# Side-chain swaps in a minibinder against an anti-sigma factor antagonist

The target was an anti-sigma factor antagonist from Bacillota.

Target sequence: MKNITIPENFSVEEASEYRKKLNELIENGEKDFTLDFSNCTFIDSTGLGVLVGVYKKCNELNGNFVVQSITNPQVLKIFKLTRLDKVFNIAK

Starting binder sequence: SRERAARLLAIYERAYREALRRARDDSPRSRNVLGLFEVVREAYLPSGKFSEAEIEEIFEELLAALN

Predicted structure:
């Protein structure tokens, strides 16, 4: 299980950097991820797109994808608006 | 089913076309909302768990964000 801490701002450039990082881990054989959102106060569609992309690859590999510790109300709102809270395994 | 997937895609395409009309200002906010349409499309096709009504509701809420 690979634990990834999501930064305070998970949009545009930051999200793109994590997309590369997570894809490299997958290419190297990692298929089980826990993404910690405790520090995250902002996410946009670029960031959500990274999450969906990794989620889909984990599923293809029969791995696990967990999003945890969503504490910021605006971040929670975008997960609920897109219904990704019903797609992802969300942990406290 | 293949027919259900086609119906969901049609729902997406109609809503996205309207979103493009409302997002002509090409602002960062409008671009972000357009990106959310793509996120929802990418997420719901493989899951198969979203009803057509739920998908329409999601897109109506996203369209409202472009007001």

All structures and binding outcomes here were computed, and none was measured experimentally.

Step 1. The first swaps in the binder were glutamate 42 to tyrosine and glutamate 57 to tryptophan. Glu42 had formed a salt bridge with target Lys56, while Glu57 had grazed target Arg83. With both introduced, the predicted complex was far weaker, and the starting design was kept. No reliable bound structure emerged to show which swap was responsible.

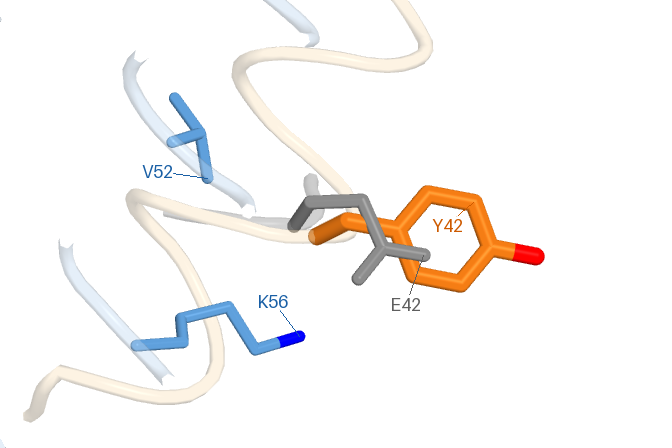
Glutamate 42 to tyrosine is overlaid on the earlier design's pose, with the old side chain gray, the new one orange, and target Val52 and Lys56 blue. In every panel, a dashed line is a polar contact in that particular model; only those that persist from model to model count as bonds in the text.

Step 2. Glutamate 42 to alanine and glutamate 61 to tyrosine replaced the salt-bridge partners of target Lys56 and Arg83, respectively. This variant was predicted to bind less tightly than the start and was dropped. Ala42 only brushed the target, and Tyr61 lay against target Leu81. Binder Glu57 now paired with target Arg83, apparently too little compensation for two lost bridges.

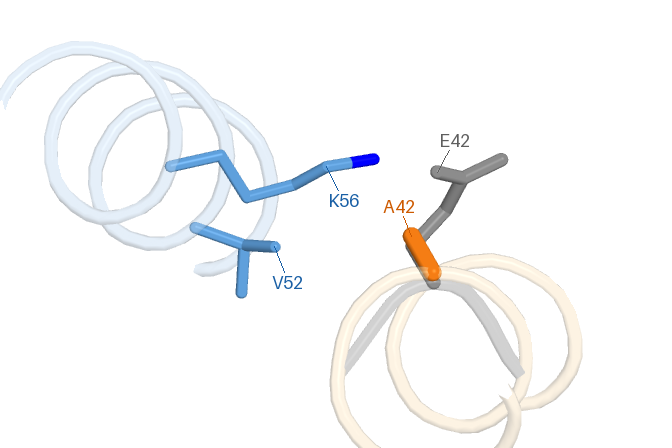
Glutamate 42 to alanine is shown beside target Val52 and Lys56.

Step 3. Glycine 35 to alanine came with isoleucine 58 to valine. Gly35 had skimmed target Ser45, and Ile58 had rested on target Arg83. Computationally, the variant compared unfavorably with the start, which stayed. Val58 kept its contact and Glu57 bridged to target Arg83, but binder Asn32 lost its backbone hydrogen bond to target Ser45, perhaps displaced by the added methyl nearby.

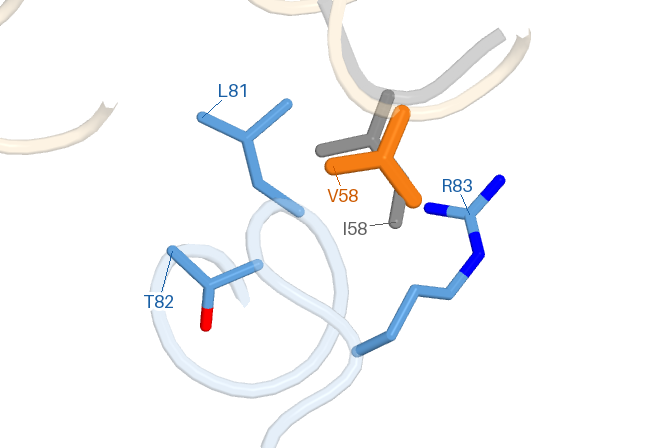
Isoleucine 58 to valine appears with target Leu81, Thr82 and Arg83.

Step 4. Glycine 35 to asparagine and glutamate 61 to histidine altered the light contact with target Ser45 and the bridge to target Arg83. The calculation gave weaker binding, so neither was kept. Asn35 hydrogen-bonded to target Ser45 and Leu36 reached target Thr82, but His61 merely grazed target Leu81. Losing both salt bridges and the backbone bond from binder Asn32 probably outweighed the gains.

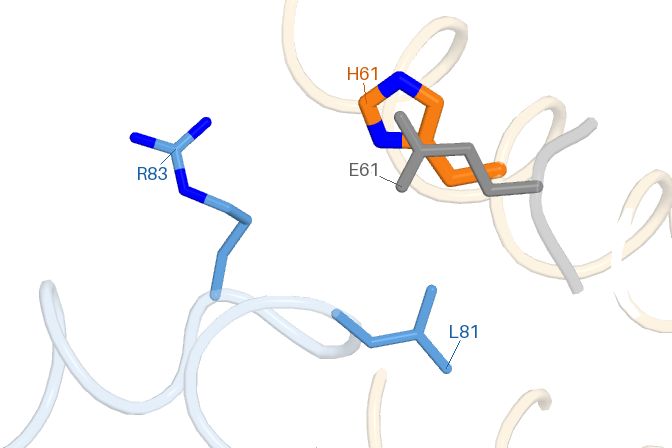
Glutamate 61 to histidine is drawn near target Leu81 and Arg83.

Step 5. Glutamate 42 to proline and glutamate 57 to phenylalanine replaced the bridge to target Lys56 and a glancing contact with target Arg83. Afterward, the binder was expected to bind far more loosely, and the pair was discarded. Its placement was uncertain. Proline may have disrupted the binder's second helix, though its effect was not separated from that of Phe57.

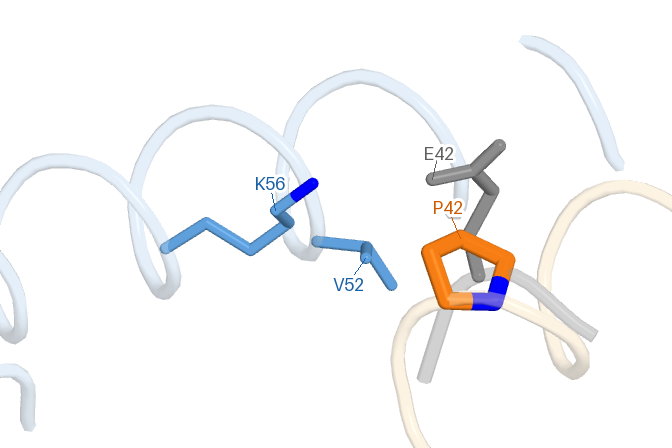
Glutamate 42 to proline is shown with target Val52 and Lys56.

Step 6. Valine 39 to alanine accompanied glutamate 61 to threonine. Val39 had nestled against target Ser45 and Leu48, and Glu61 had paired with target Arg83. The predicted consequence was a large loss of binding, leaving the start in place. No dependable pose resulted, but trimming a hydrophobic contact while removing a charge pair plausibly cost too much.

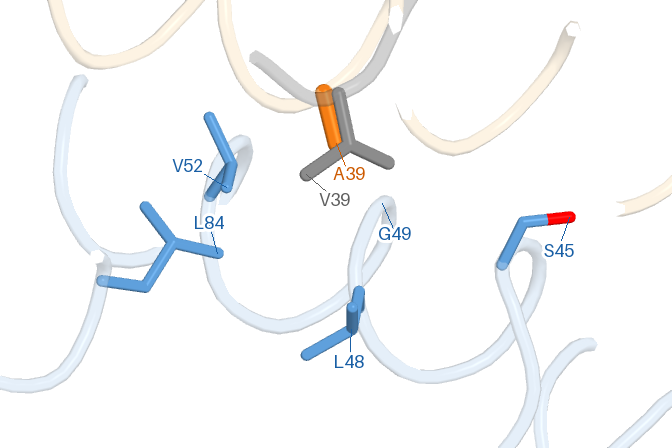
Valine 39 to alanine appears among target Ser45, Leu48, Gly49, Val52 and Leu84.

Step 7. Asparagine 32 to aspartate was combined with alanine 65 to leucine. Asn32, in the second helix, had hydrogen-bonded to target Ser45, while Ala65, in the third, had no lasting contact. With these swaps, the modelled complex was far tighter, and this became the best design so far. Asp32 preserved the hydrogen bonds but sat near the like charge of target Asp44, and Leu65 just reached target Leu81. Extra hydrophobic cover may have helped, although these contacts hardly explained so large a gain.

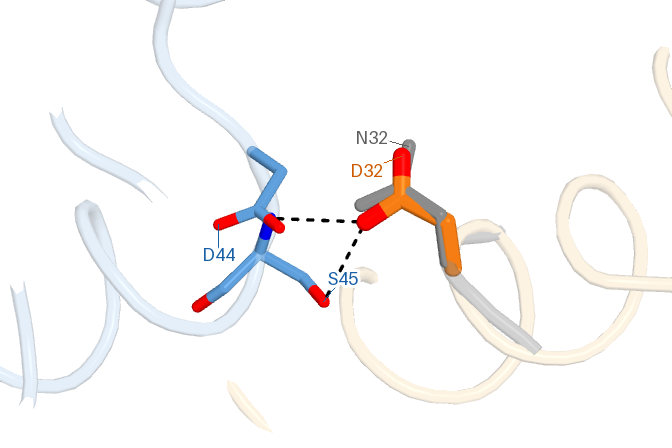
Asparagine 32 to aspartate is drawn beside target Asp44 and Ser45.

Step 8. Next came tyrosine 44 to asparagine and phenylalanine 50 to tyrosine. Tyr44 had hydrogen-bonded to the target backbone at Thr82, Arg83 and Leu84, and both rings had contacted target Arg83 and Val87. The variant was predicted to bind about as tightly as the best design so far, which stayed. Asn44 bonded to the backbone of target Thr82 and Tyr50 to that of Arg83, perhaps sharing the old tyrosine's role.

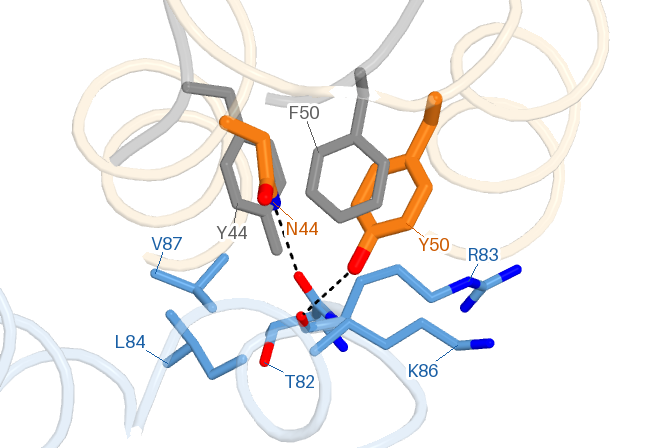
Tyrosine 44 to asparagine and phenylalanine 50 to tyrosine appear with target Thr82, Arg83, Leu84, Lys86 and Val87.

Step 9. Serine 47 to threonine and alanine 64 to arginine changed two residues without persistent target contacts. Computationally, the variant bound comparably to the best design so far and was not adopted. Thr47 brushed target Tyr55 and Val87 while Arg64 found no partner, so the interface probably changed little.

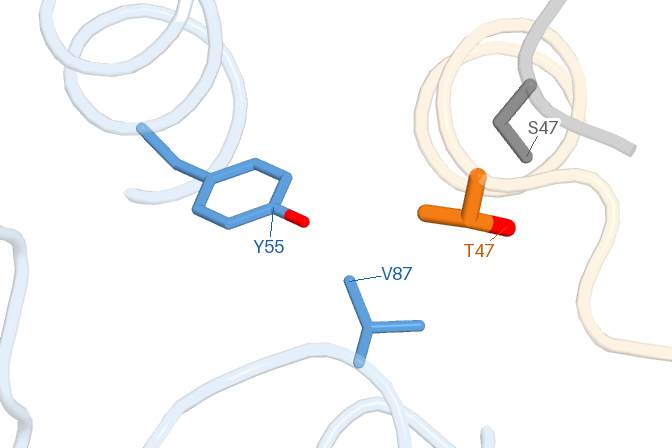
Serine 47 to threonine is shown near target Tyr55 and Val87.

Step 10. Aspartate 32 to serine and glutamate 61 to histidine replaced the residues bonded to target Ser45 and Arg83. Computed binding was far weaker, and both were dropped. The binder could not be placed reliably, possibly because two polar anchors had been disturbed at once.

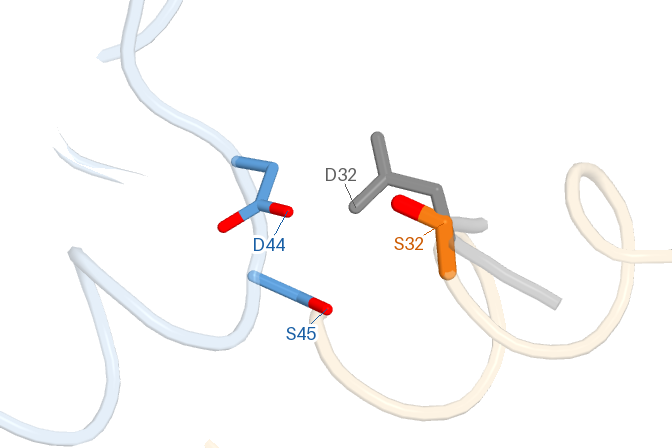
Aspartate 32 to serine appears beside target Asp44 and Ser45.

Step 11. Isoleucine 58 to leucine and glutamate 61 to glycine changed two third-helix partners of target Arg83, one hydrophobic and one charged. The binder was then expected to hold far more loosely, so neither was retained. Leu58 lay against target Thr82 and Arg83, but Gly61 made no lasting contact. The missing bridge and glycine's poor helix propensity were plausible causes.

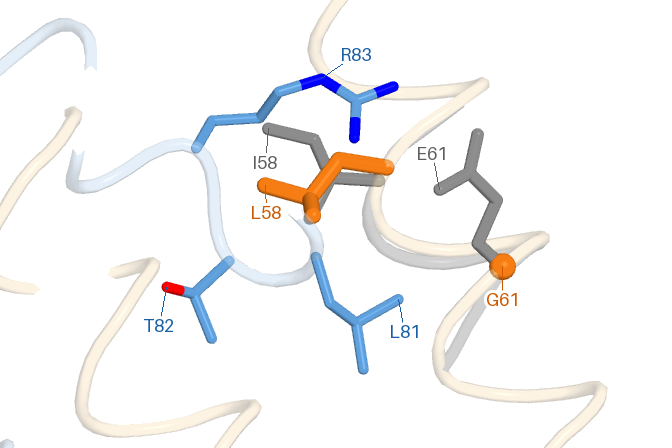
Isoleucine 58 to leucine and glutamate 61 to glycine are drawn with target Leu81, Thr82 and Arg83.

Step 12. Leucine 36 to proline came with glutamate 42 to aspartate. Leu36 had rested on target Ser45 and Ile78, and Glu42 had bridged to target Lys56. The predicted effect on binding was a large loss, and the variant was set aside. There was no trustworthy pose, but proline, lacking a backbone amide hydrogen, may have distorted the second helix.

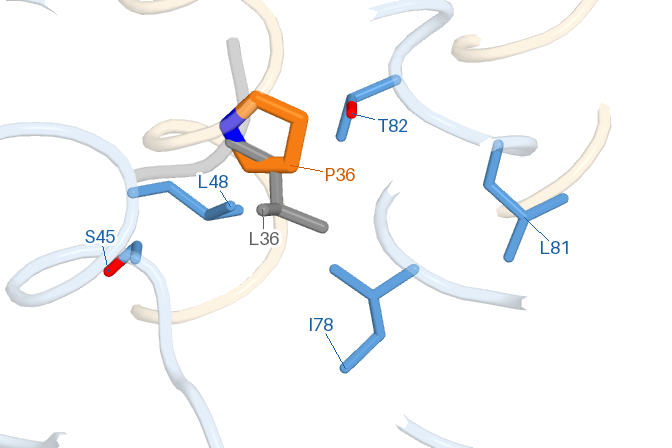
Leucine 36 to proline is shown among target Ser45, Leu48, Ile78, Leu81 and Thr82.

Step 13. Leucine 36 to methionine altered the contact with target Ser45 and Ile78, and isoleucine 58 to arginine the one with target Arg83. Once both were introduced, the predicted complex was far weaker, and neither was kept. Met36 made only glancing contacts, and Val39 left target Ser45. Arg58 still met target Arg83, but the bridge from binder Glu61 vanished, suggesting interference by the added positive charge.

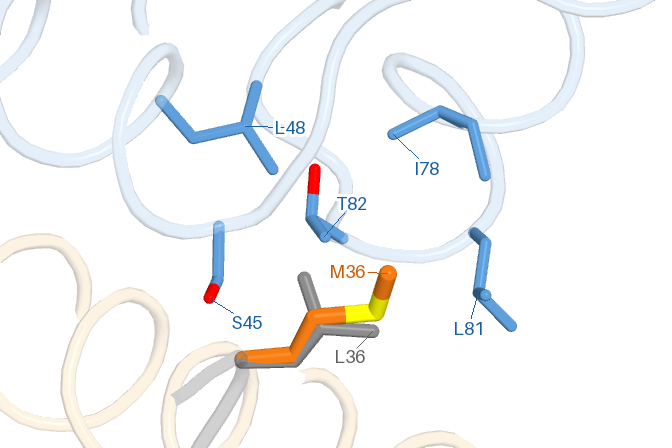
Leucine 36 to methionine appears with target Ser45, Leu48, Ile78, Leu81 and Thr82.

Step 14. Aspartate 32 to asparagine was paired with tyrosine 44 to valine. Asp32 had bonded to target Ser45 near Asp44, and Tyr44 to the target backbone from Thr82 to Leu84. This variant was predicted to bind far more tightly and became the best design so far. Asn32 kept the hydrogen bonds without the charge, while Val44 only skimmed the target. Binder Val39 traded target Ser45 for Leu84, and binder Lys49 bonded to the backbone of target Lys86. Removing the ring may have let the binder settle differently, though neither swap was tested alone.

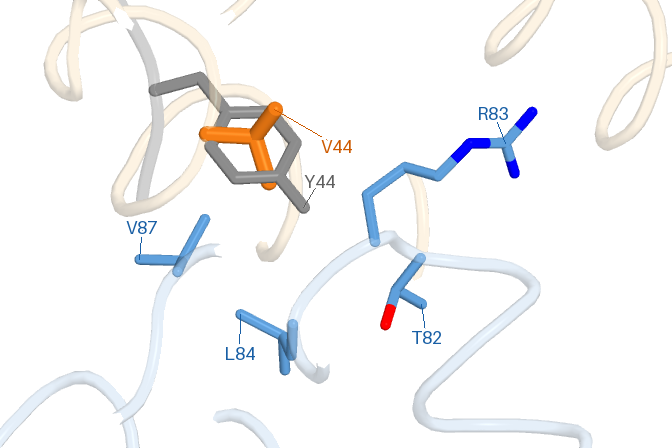
Tyrosine 44 to valine is drawn beside target Thr82, Arg83, Leu84 and Val87.

Step 15. Leucine 9 to threonine changed a first-helix residue with no regular target contact, and asparagine 32 to aspartate changed the partner of target Ser45. Computationally, binding was comparable, and the best design so far stayed. Asp32 made the same hydrogen bonds, suggesting that its charge near target Asp44 mattered little.

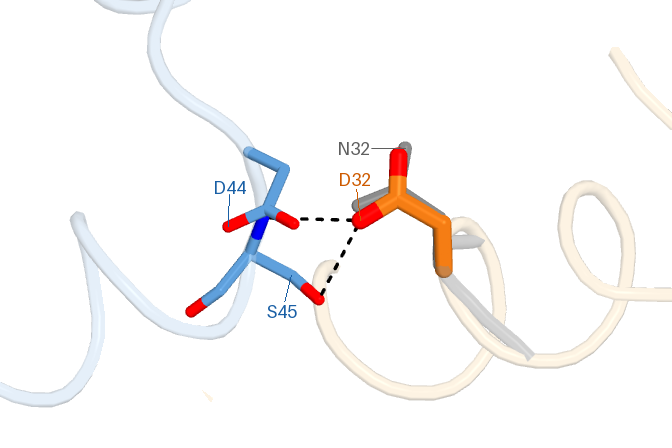
Asparagine 32 to aspartate is shown with target Asp44 and Ser45.

Step 16. Glutamate 42 to tyrosine accompanied glutamate 61 to glutamine. By now Glu42 only grazed target Val52 and Lys56, while Glu61 still bridged to target Arg83. Computed binding was essentially unaltered, and neither was adopted. Tyr42 made a backbone hydrogen bond to target Lys56, and Gln61 hydrogen-bonded to target Arg83, probably standing in for the bridge.

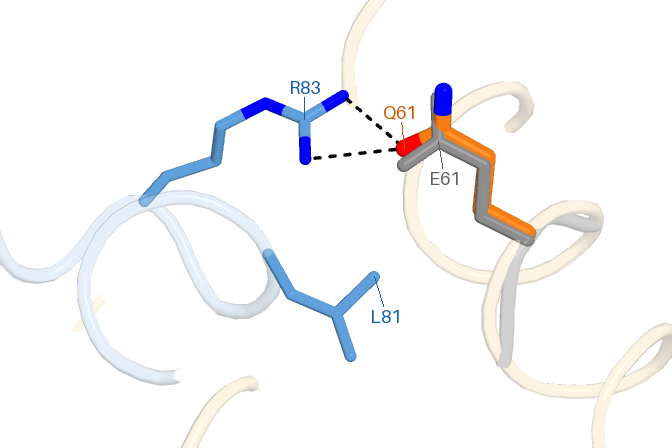
Glutamate 61 to glutamine appears near target Leu81 and Arg83.

Step 17. Leucine 36 to tyrosine and isoleucine 58 to leucine followed. Leu36 had contacted target Ser45 and Ile78, and Ile58 target Arg83. Afterward, the binder was expected to bind much as before, so neither was carried forward. Both positions kept their contacts, and Tyr36 also reached target Leu48, Leu81 and Thr82. The contacts did not explain why broader packing brought no gain.

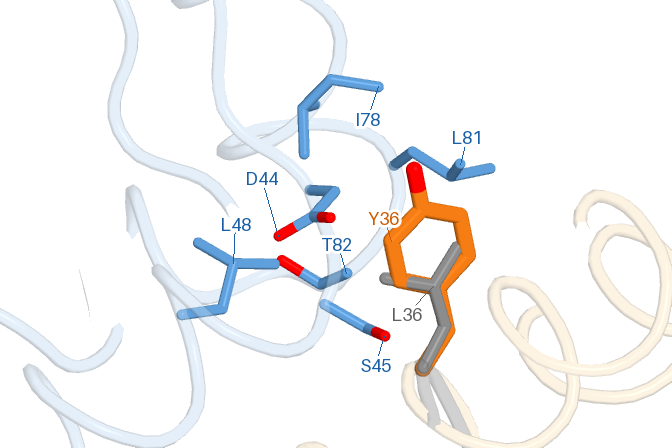
Leucine 36 to tyrosine is drawn among target Ser45, Leu48, Ile78, Leu81 and Thr82.

Step 18. Asparagine 32 to aspartate and glutamate 61 to aspartate changed the polar partners of target Ser45 and Arg83. The prediction showed no real difference in binding, and the best design so far stood. The hydrogen bonds and salt bridge survived, which likely explained the tolerance.

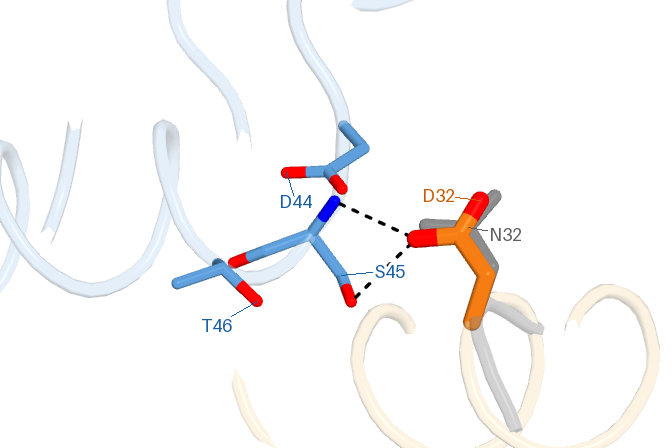
Asparagine 32 to aspartate appears with target Asp44, Ser45 and Thr46.

The best design overall came from step 14. It differed from the start only by tyrosine 44 to valine and alanine 65 to leucine, had a confidently modelled interface, and was predicted to bind far better.

Final binder sequence: SRERAARLLAIYERAYREALRRARDDSPRSRNVLGLFEVVREAVLPSGKFSEAEIEEIFEELLALLN

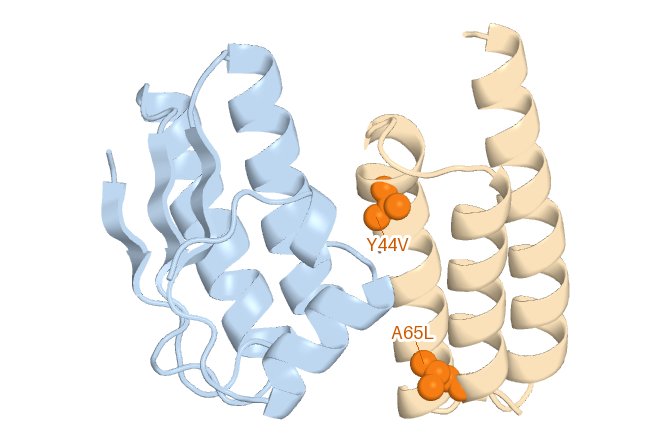
The final complex is shown with the target pale blue, the binder pale orange, and the changed side chains, Val44 and Leu65, as orange spheres.

The predictions favored a hydrophobic binder face. On the second helix, Leu36 met target Ile78, Val39 and Val40 covered the target patch of Leu48, Thr82 and Leu84, and Ala43 met target Val52. Loop residue Phe50 lay against target Arg83, Lys86 and Val87, while Ile58 and Leu62 on the third helix met target Arg83 and Leu81. A compact valine at binder position 44 and leucine at 65 were favored together, despite their light contacts.

They also favored two polar anchors: asparagine or aspartate at binder position 32 for target Ser45, and glutamate, aspartate or glutamine at 61 for target Arg83. Because swaps came in pairs, the cautions are inferences. The predictions argued against proline in the second helix, enlarging Gly35, shrinking Val39, arginine at 58, and side chains at 61 that lost the polar link to target Arg83.